Engineer: The target is an AMIN-like domain-containing protein from a Verrucomicrobiota bacterium.

Target sequence: MLVQKAEIACCEGYDRIVFAFEGFHHPTWKVRYVHAPIQQCASGNNIAVTGNAFLQISMDTAQAHTDAGQPTITERDRHLNCRNLKQLVLTCDFEAKVGFVLGLASKKPYRLIELQNPTRLVVDVKN

Starting minibinder: VTYDWHPERPIDIPDDSARRIEVGLVDDDGEVSTRNAVAVVDKDGRVYVVPAEDAAEALAELL

Backbone model:
């Protein structure tokens, strides 16, 4: 599945990320809180992420580049000014796995919602 | 299901397109529990996300 974009909305009650996918199918995804250091999946290099809590979104089988190699997620490290969500980082685009980490001010409840028409994954974190 | 997150708050999503939903709840000790969830729609058309095992009880409280 091609990850086409990630759109951010700072809302009352939650901060939202919407991942858009090409086609009809969602990748297999997993979500969990992780601890620093946050590392790029291929190189193992540390990635500086702002926050006191880190939420990892993993996607398999997915890619954040076209088959010609052109990145679809061009802002790989986005600094944000939402109430809780402070940073969105692409941590993995390697071997059909895509990974993002959210830098959060605090550890809060979350929800992930698969939507269709168009194919999307909504990530809300309570703020 | 007394927290201020899911059964008492509507969510801004379409009422007919949600497929798989997962909710992560965080307790006072910072422990995370994950649940599968469903979207339920009240009589006024507001959409709520509730854990699947709690849907019948949560819907009754919304009515």
């Amino acid at each position: 599945m091609l990850v086409q974009k990630a759109e951010i909305a700072c809302c009352e009650g939650y901060d939202r990320i919407v991942f858009a996918f090409e086609g009809f199918h969602h990748p297999t995804w997993k979500v969990r809180y992780v601890h620093a250091p946050i590392q790029q999946c291929a190189s193992g290099n540390n990635i500086a992420v702002t926050g006191n809590a880190f939420l990892q979104i993993s996607m398999d089988t997915a890619q954040a580049h076209t088959d010609a190699g052109q990145p679809t997620i061009t802002e790989r490290d986005r600094h944000l000014n939402c109430r809780n969500l402070k940073q969105l980082v692409l941590t993995c685009d390697f071997e059909a796995k895509v990974g993002f980490v959210l830098g959060l001010a605090s550890k809060k409840p979350y929800r992930l919602i698969e939507l269709q028409n168009p194919t999307r994954l909504v990530v809300d974190v309570k703020n | 299901v007394t927290y201020d997150w899911h059964p008492e708050r509507p969510i801004d999503i379409p009422d007919d397109s949600a497929r798989r939903i997962e909710v992560g709840l965080v307790d006072d000790d910072g422990e995370v529990s994950t649940r599968n969830a469903v979207a339920v729609v009240d009589k006024d058309g507001r959409v709520y996300v509730v854990p699947a095992e709690d849907a019948a009880e949560a819907l009754a409280e919304l009515l």

Analyst: Every structure and binding effect we discuss is computed, not measured.

Engineer: The first trial makes the binder substitutions A18V, R20K and I21T. Loop residue A18 grazes the target; in strand 1, R20 lies against target W29 and E114, and I21 against target I113. What happens?

Analyst: It ranks worse. Those contacts persist, but binder D12, I13 and R19 each lose one. Polar threonine may suit target I113 less well, though no substitution is isolated.

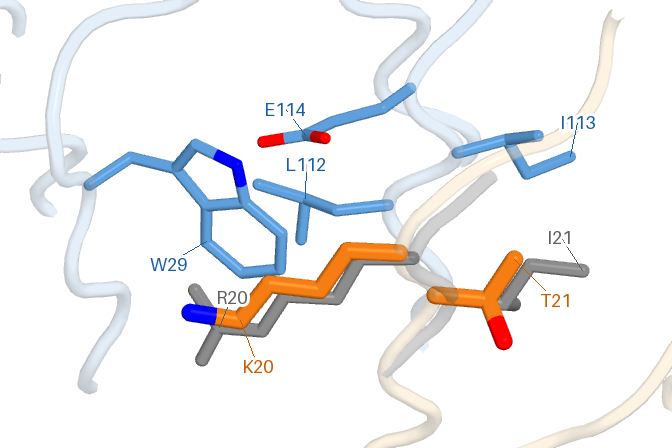
R20K and I21T near target W29, I113 and E114, with old side chains gray, new ones orange and target residues blue. Each close-up shows one of several predicted models, with close polar atoms joined by dashes; the text counts only contacts that most of the models share.

Engineer: Next, D12G, I13F and L25Y. In the loop, D12's backbone hydrogen-bonds to target R16, and I13 rests on target I113 and L115. L25 skims target P109.

Analyst: Predicted binding is weaker. F13 reaches target R16, L115 and V122, but G12 has no steady contact and binder I11 leaves target R111. Glycine may loosen the loop.

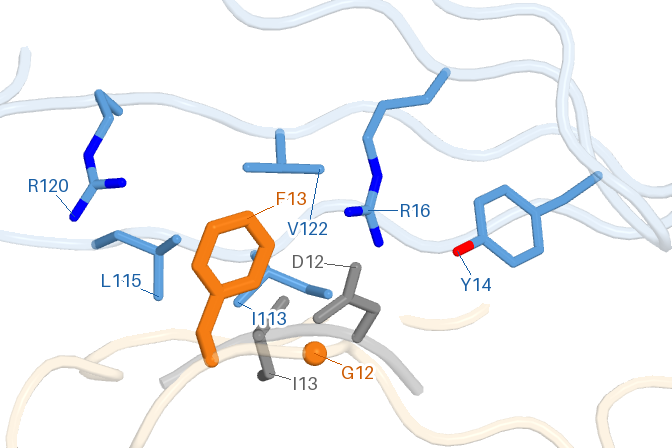
I13F and D12G near target R16, I113, L115 and V122.

Engineer: What about I13A, S17V and R20Y? Loop residue S17 pairs its backbone with target Q116.

Analyst: The modelled interface deteriorates. Y20 keeps arginine's contacts, but V17 loses the backbone bond and A13 has no steady contact. Alanine is probably too short for the target's hydrophobic I113 and L115.

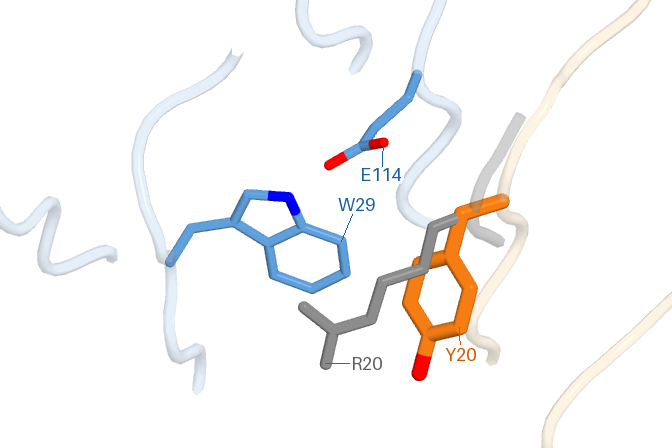
R20Y beside target W29 and E114.

Engineer: Now H6E, D15F, S17Q and V41P. Of these, only S17 has a steady target contact.

Analyst: This ranks better, and all four substitutions enter the running best. Q17 keeps the backbone bond, lies against target Q116 and hydrogen-bonds to target R120. Its longer polar side chain may help, but the other three, though lacking steady contacts, could contribute.

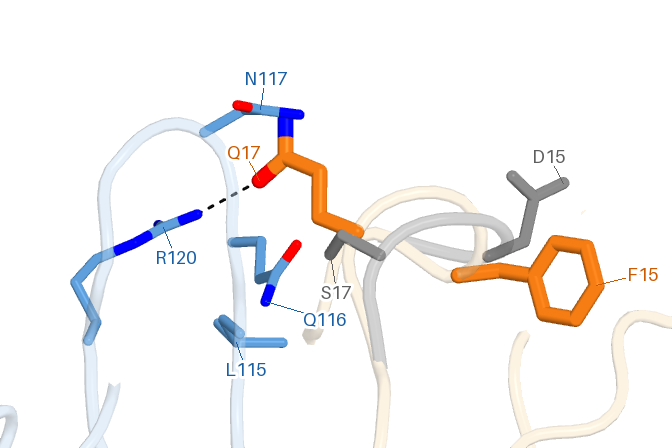
S17Q and D15F near target L115, Q116 and R120.

Engineer: On that design, P14N, A18I and I21L? Loop residue P14 now touches target L115, A18 makes only glancing contact, and I21 meets target I113.

Analyst: A predicted loss. I18 settles on target I113 and L115, and L21 keeps its partner, but N14 loses its contact and binder D12 its bond to target R16. Proline may have been holding the loop in shape.

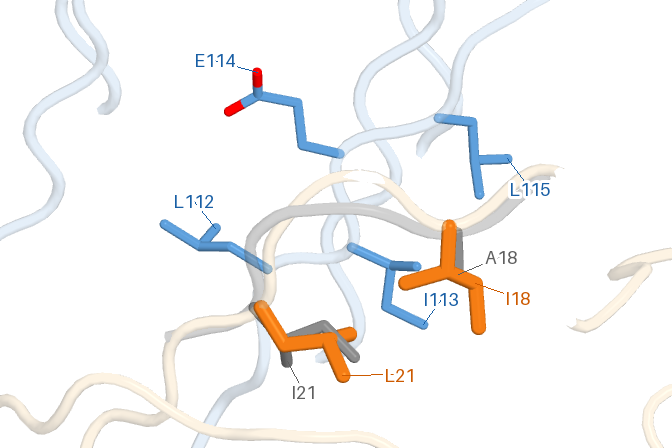
A18I and I21L near target I113 and L115.

Engineer: Then D4E, D12L, V23T and T34W. D4 has no steady contact, D12 bonds to target R16, and strand residues V23 and T34 brush target Y110.

Analyst: It ranks far worse, with no reliable placement of the binder. Removing an acid near target R16 could matter, but there are no trustworthy contacts to check.

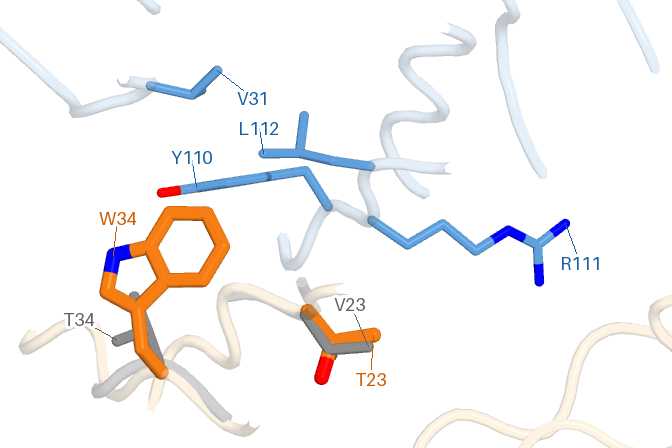
V23T and T34W near target Y110 and R111.

Engineer: How about D12R, A18D, R20F and T34S? D12 and R20 carry the substantial contacts, to target R16 and to target W29 and E114.

Analyst: Predicted binding is much weaker, and the complex is uncertain. Arginine at binder position 12 might repel target R16, one possibility among several.

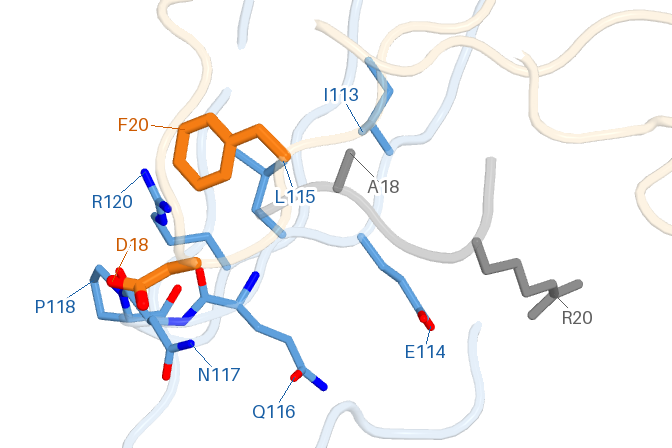
R20F and A18D overlaid on the earlier pose, near target I113, E114 and L115.

Engineer: Next are W5F, E8I and Y48W. Loop residue W5 spreads across target Y14, P109 to R111 and D124 to K126. E8 and Y48 have no steady contacts.

Analyst: The modelled interface improves, making this the running best. F5 covers only target P109 to R111, while I8 gains target R111, plausibly against its aliphatic stem. Binder I13 shifts onto target R16, L115 and V122; W48 makes no steady contact. The credit cannot be divided.

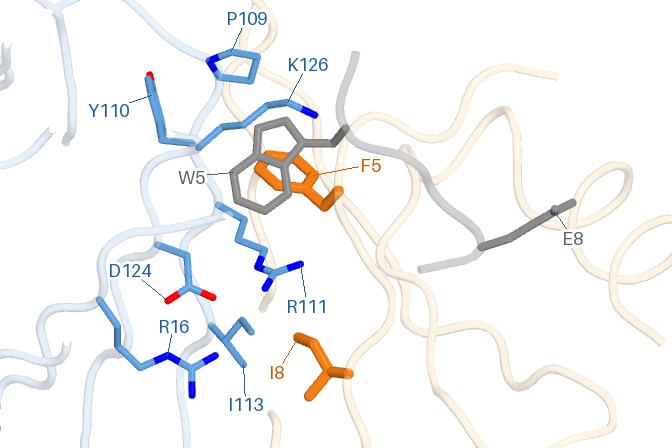
W5F and E8I near target P109, Y110 and R111.

Engineer: From there, D12Q, I13P, F15V and R20H? D12 now forms a salt bridge with target R16 and a hydrogen bond with target Y14. I13 sits alongside, F15 touches target I113, and R20 still meets target W29 and E114.

Analyst: A large predicted loss, without a dependable pose. Glutamine cannot form that salt bridge, and proline may distort the loop.

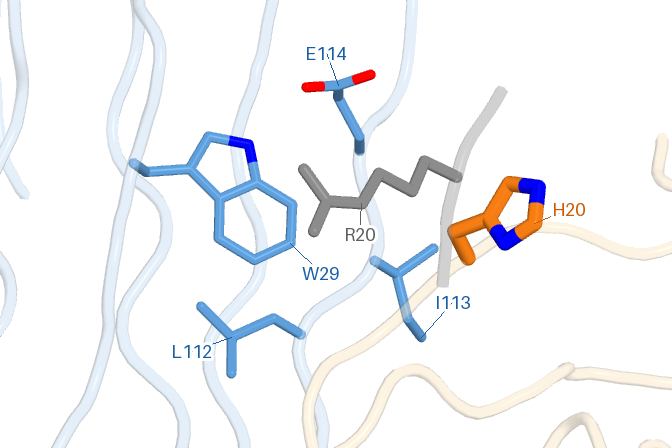
R20H overlaid on the earlier pose, beside target W29 and E114.

Engineer: Consider F5W, Q17P, I21A and E22K. F5 covers target P109 to R111, Q17 bonds to target Q116 and R120, and I21 meets target I113. E22 touches target W29 and pairs backbones with target L112.

Analyst: It ranks far worse. W5 regains most of its broad footprint, and A21 and K22 keep their partners, but P17 loses both bonds. Proline lacks a backbone NH and a polar side chain, a plausible cause.

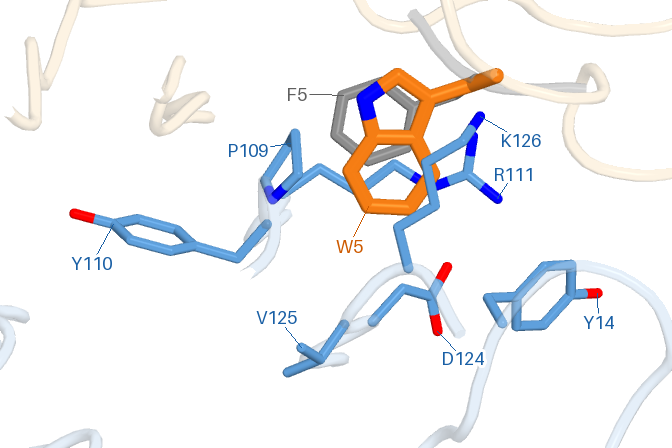
F5W near target P109 to R111 and D124 to K126.

Engineer: And D4G, F5E, I13L and I21V? D4's backbone now bonds to target K126; the other three supply nonpolar packing around target P109, L115 and I113, respectively.

Analyst: The modelled interface deteriorates sharply, leaving the binder's position unresolved. Charged glutamate is probably a poor replacement for a ring against target P109 and Y110.

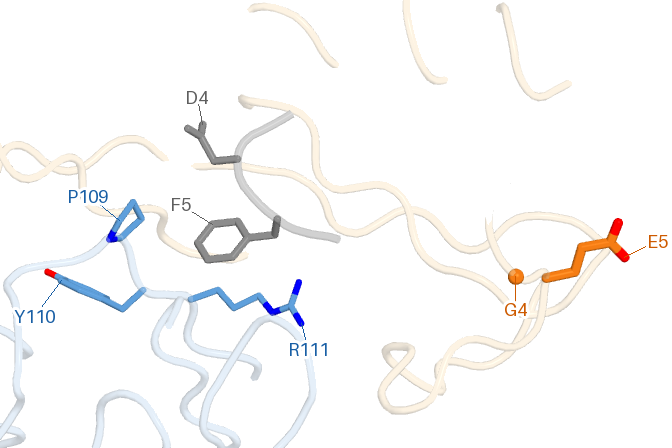
F5E and D4G overlaid on the earlier pose, near target P109 to R111.

Engineer: What of E6L, Q17M, E22Q and G24P? E6 grazes target G13 and R111, while Q17, E22 and G24 pair backbones with target Q116, L112 and Y110.

Analyst: Predicted binding is far weaker, with no credible pose. Proline at 24 would likely disrupt the strand pairing, and methionine cannot reproduce glutamine's bond to target R120.

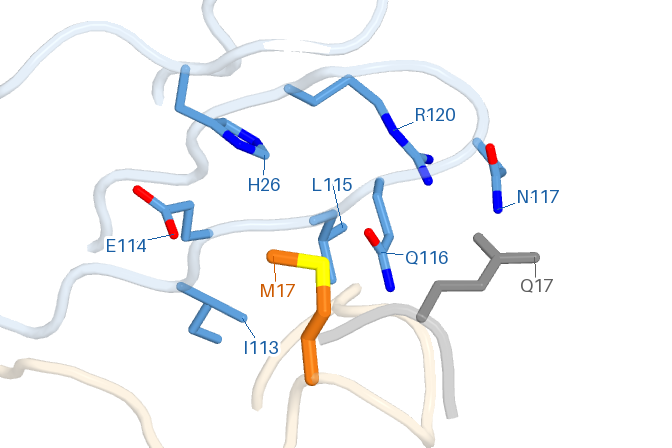
Q17M overlaid on the earlier pose, near target Q116 and R120.

Engineer: Now I13V, E22F and L63Q. I13 contacts target R16, L115 and V122, E22 lies on target W29, and terminal L63 has no steady contact.

Analyst: It ranks about the same, so the running best stays. V13 touches target I113 and L115. F22 keeps the backbone bond and rests on target W29 and L112, while binder R20 loses target W29. Gains and losses may cancel.

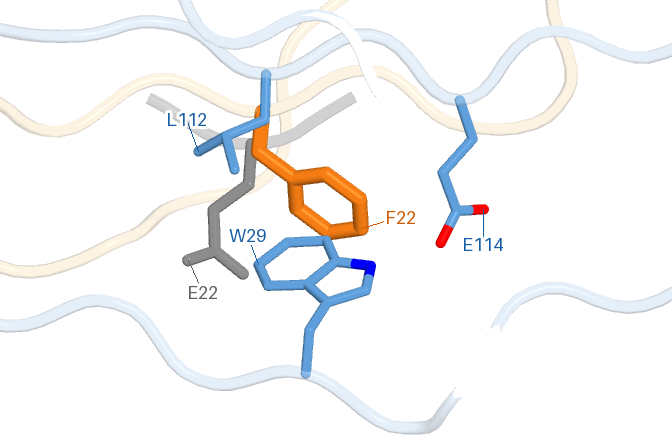
E22F beside target W29, L112 and E114.

Engineer: Next, F15D, Q17V and G24D. F15 rests on target I113, Q17 bonds to target Q116 and R120, and G24 pairs with target Y110.

Analyst: It ranks much worse and cannot be placed confidently. The starting design accommodated D15, so suspicion falls more on losing glutamine or crowding the glycine site.

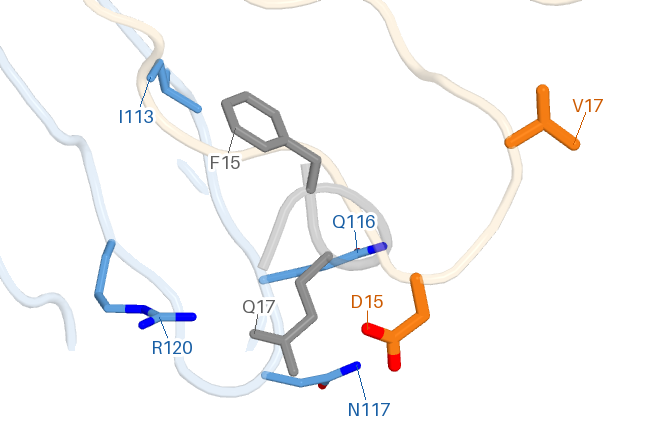
Q17V and F15D overlaid on the earlier pose, near target I113, Q116 and R120.

Engineer: Then I8L, Q17F, R20H and V26A? I8 touches target R111, Q17 and R20 pair with target Q116 and E114, and V26 covers target K107 to P109.

Analyst: Predicted binding weakens. L8 and H20 retain their contacts, but F17 and A26 hold none steadily, and binder G30 loses its bond to target K107. Both ends of the paired strand seem to loosen.

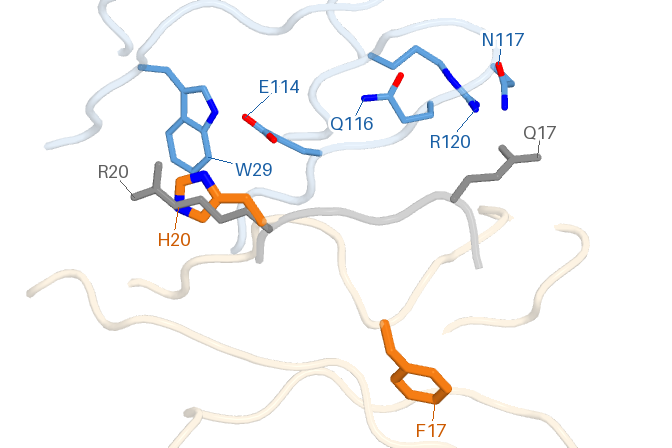
R20H and Q17F near target W29, E114, Q116 and R120.

Engineer: How do I21F, E22M, V32R and T34S fare? I21 and E22 meet target I113 and W29. In strand 2, V32 sits against target Y33 and Y110, which T34 only grazes.

Analyst: The predicted loss is large. F21 and M22 keep their partners and S34 touches target Y110, but R32 has no steady contact. That tyrosine pair may prefer a compact hydrophobic neighbor.

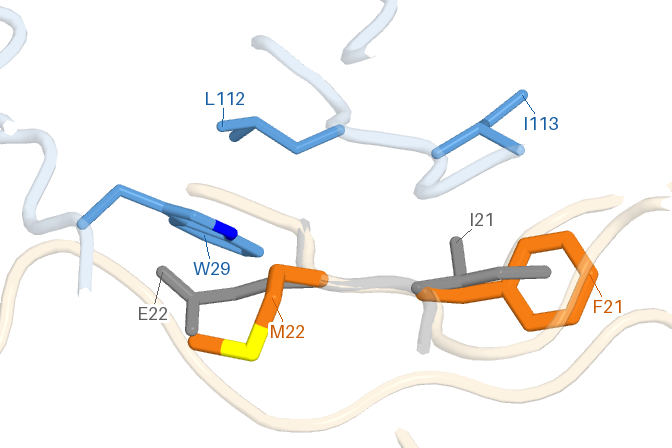
E22M and I21F near target W29, L112 and I113.

Engineer: What about D4E, F5Q, F15L and I21P? D4 bonds to target K126, F5 covers target P109 to R111, and F15 and I21 share target I113.

Analyst: The modelled interface deteriorates severely, with no reliable arrangement. Losing the ring at 5 or putting proline into strand 1 could each explain it.

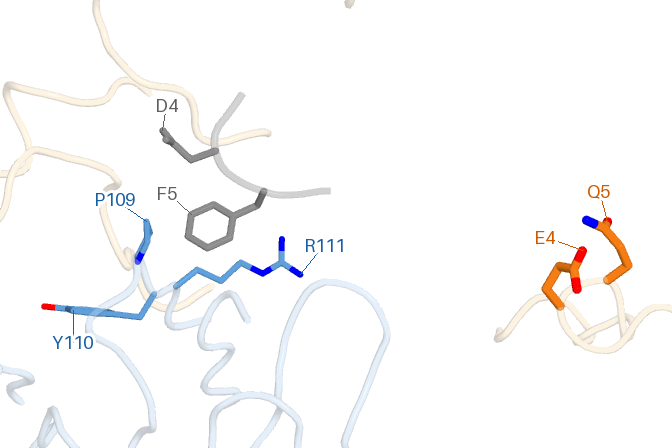
F5Q and D4E overlaid on the earlier pose, near target P109 to R111.

Engineer: And F5N, P14L, R20I and V32S? F5 and V32 both touch target Y110, P14 now skims target L115 and R120, and R20 meets target W29 and E114.

Analyst: This ranks far worse, and the pose is uncertain. Small polar side chains at 5 and 32 would probably leave target Y110 poorly covered.

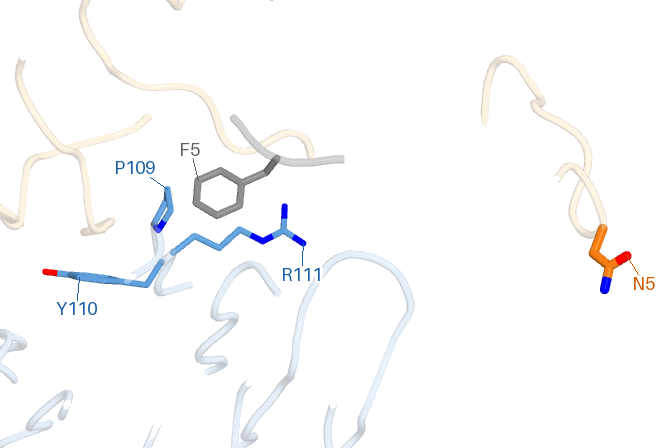
F5N overlaid on the earlier pose, near target P109 to R111.

Engineer: Which design is best overall?

Analyst: The one from trial 8, carrying W5F, H6E, E8I, D15F, S17Q, V41P and Y48W. It ranks far better than the start, with a confidently predicted interface.

Final sequence: VTYDFEPIRPIDIPFDQARRIEVGLVDDDGEVSTRNAVAVPDKDGRVWVVPAEDAAEALAELL

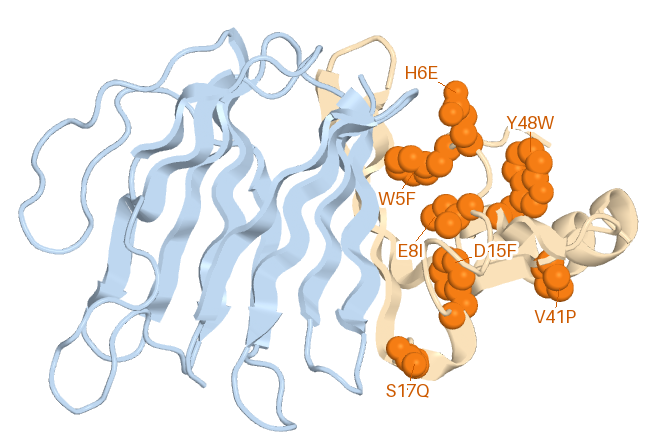
The final complex, with the target pale blue, the binder pale orange and side chains changed from the start as orange spheres.

Engineer: What does this target want from a binder?

Analyst: The predictions favor backbone pairing along target Y110 to Q116, through binder positions 17, 19, 20, 22 and 24. Around it, they favor an aromatic ring at binder 5 against target P109 to R111, aspartate at 12 for target R16, and glutamine at 17 for target R120. Hydrophobic binder side chains cover the rest: 8 on target R111, 13 on target L115, 15 and 21 on target I113, 26 on target P109, and 32 on target Y33 and Y110.

They disfavor proline along the paired segment, replacing G24, polar residues at 5 or 32, and alanine at 13 or 26. Because substitutions always came in groups, each preference remains an inference.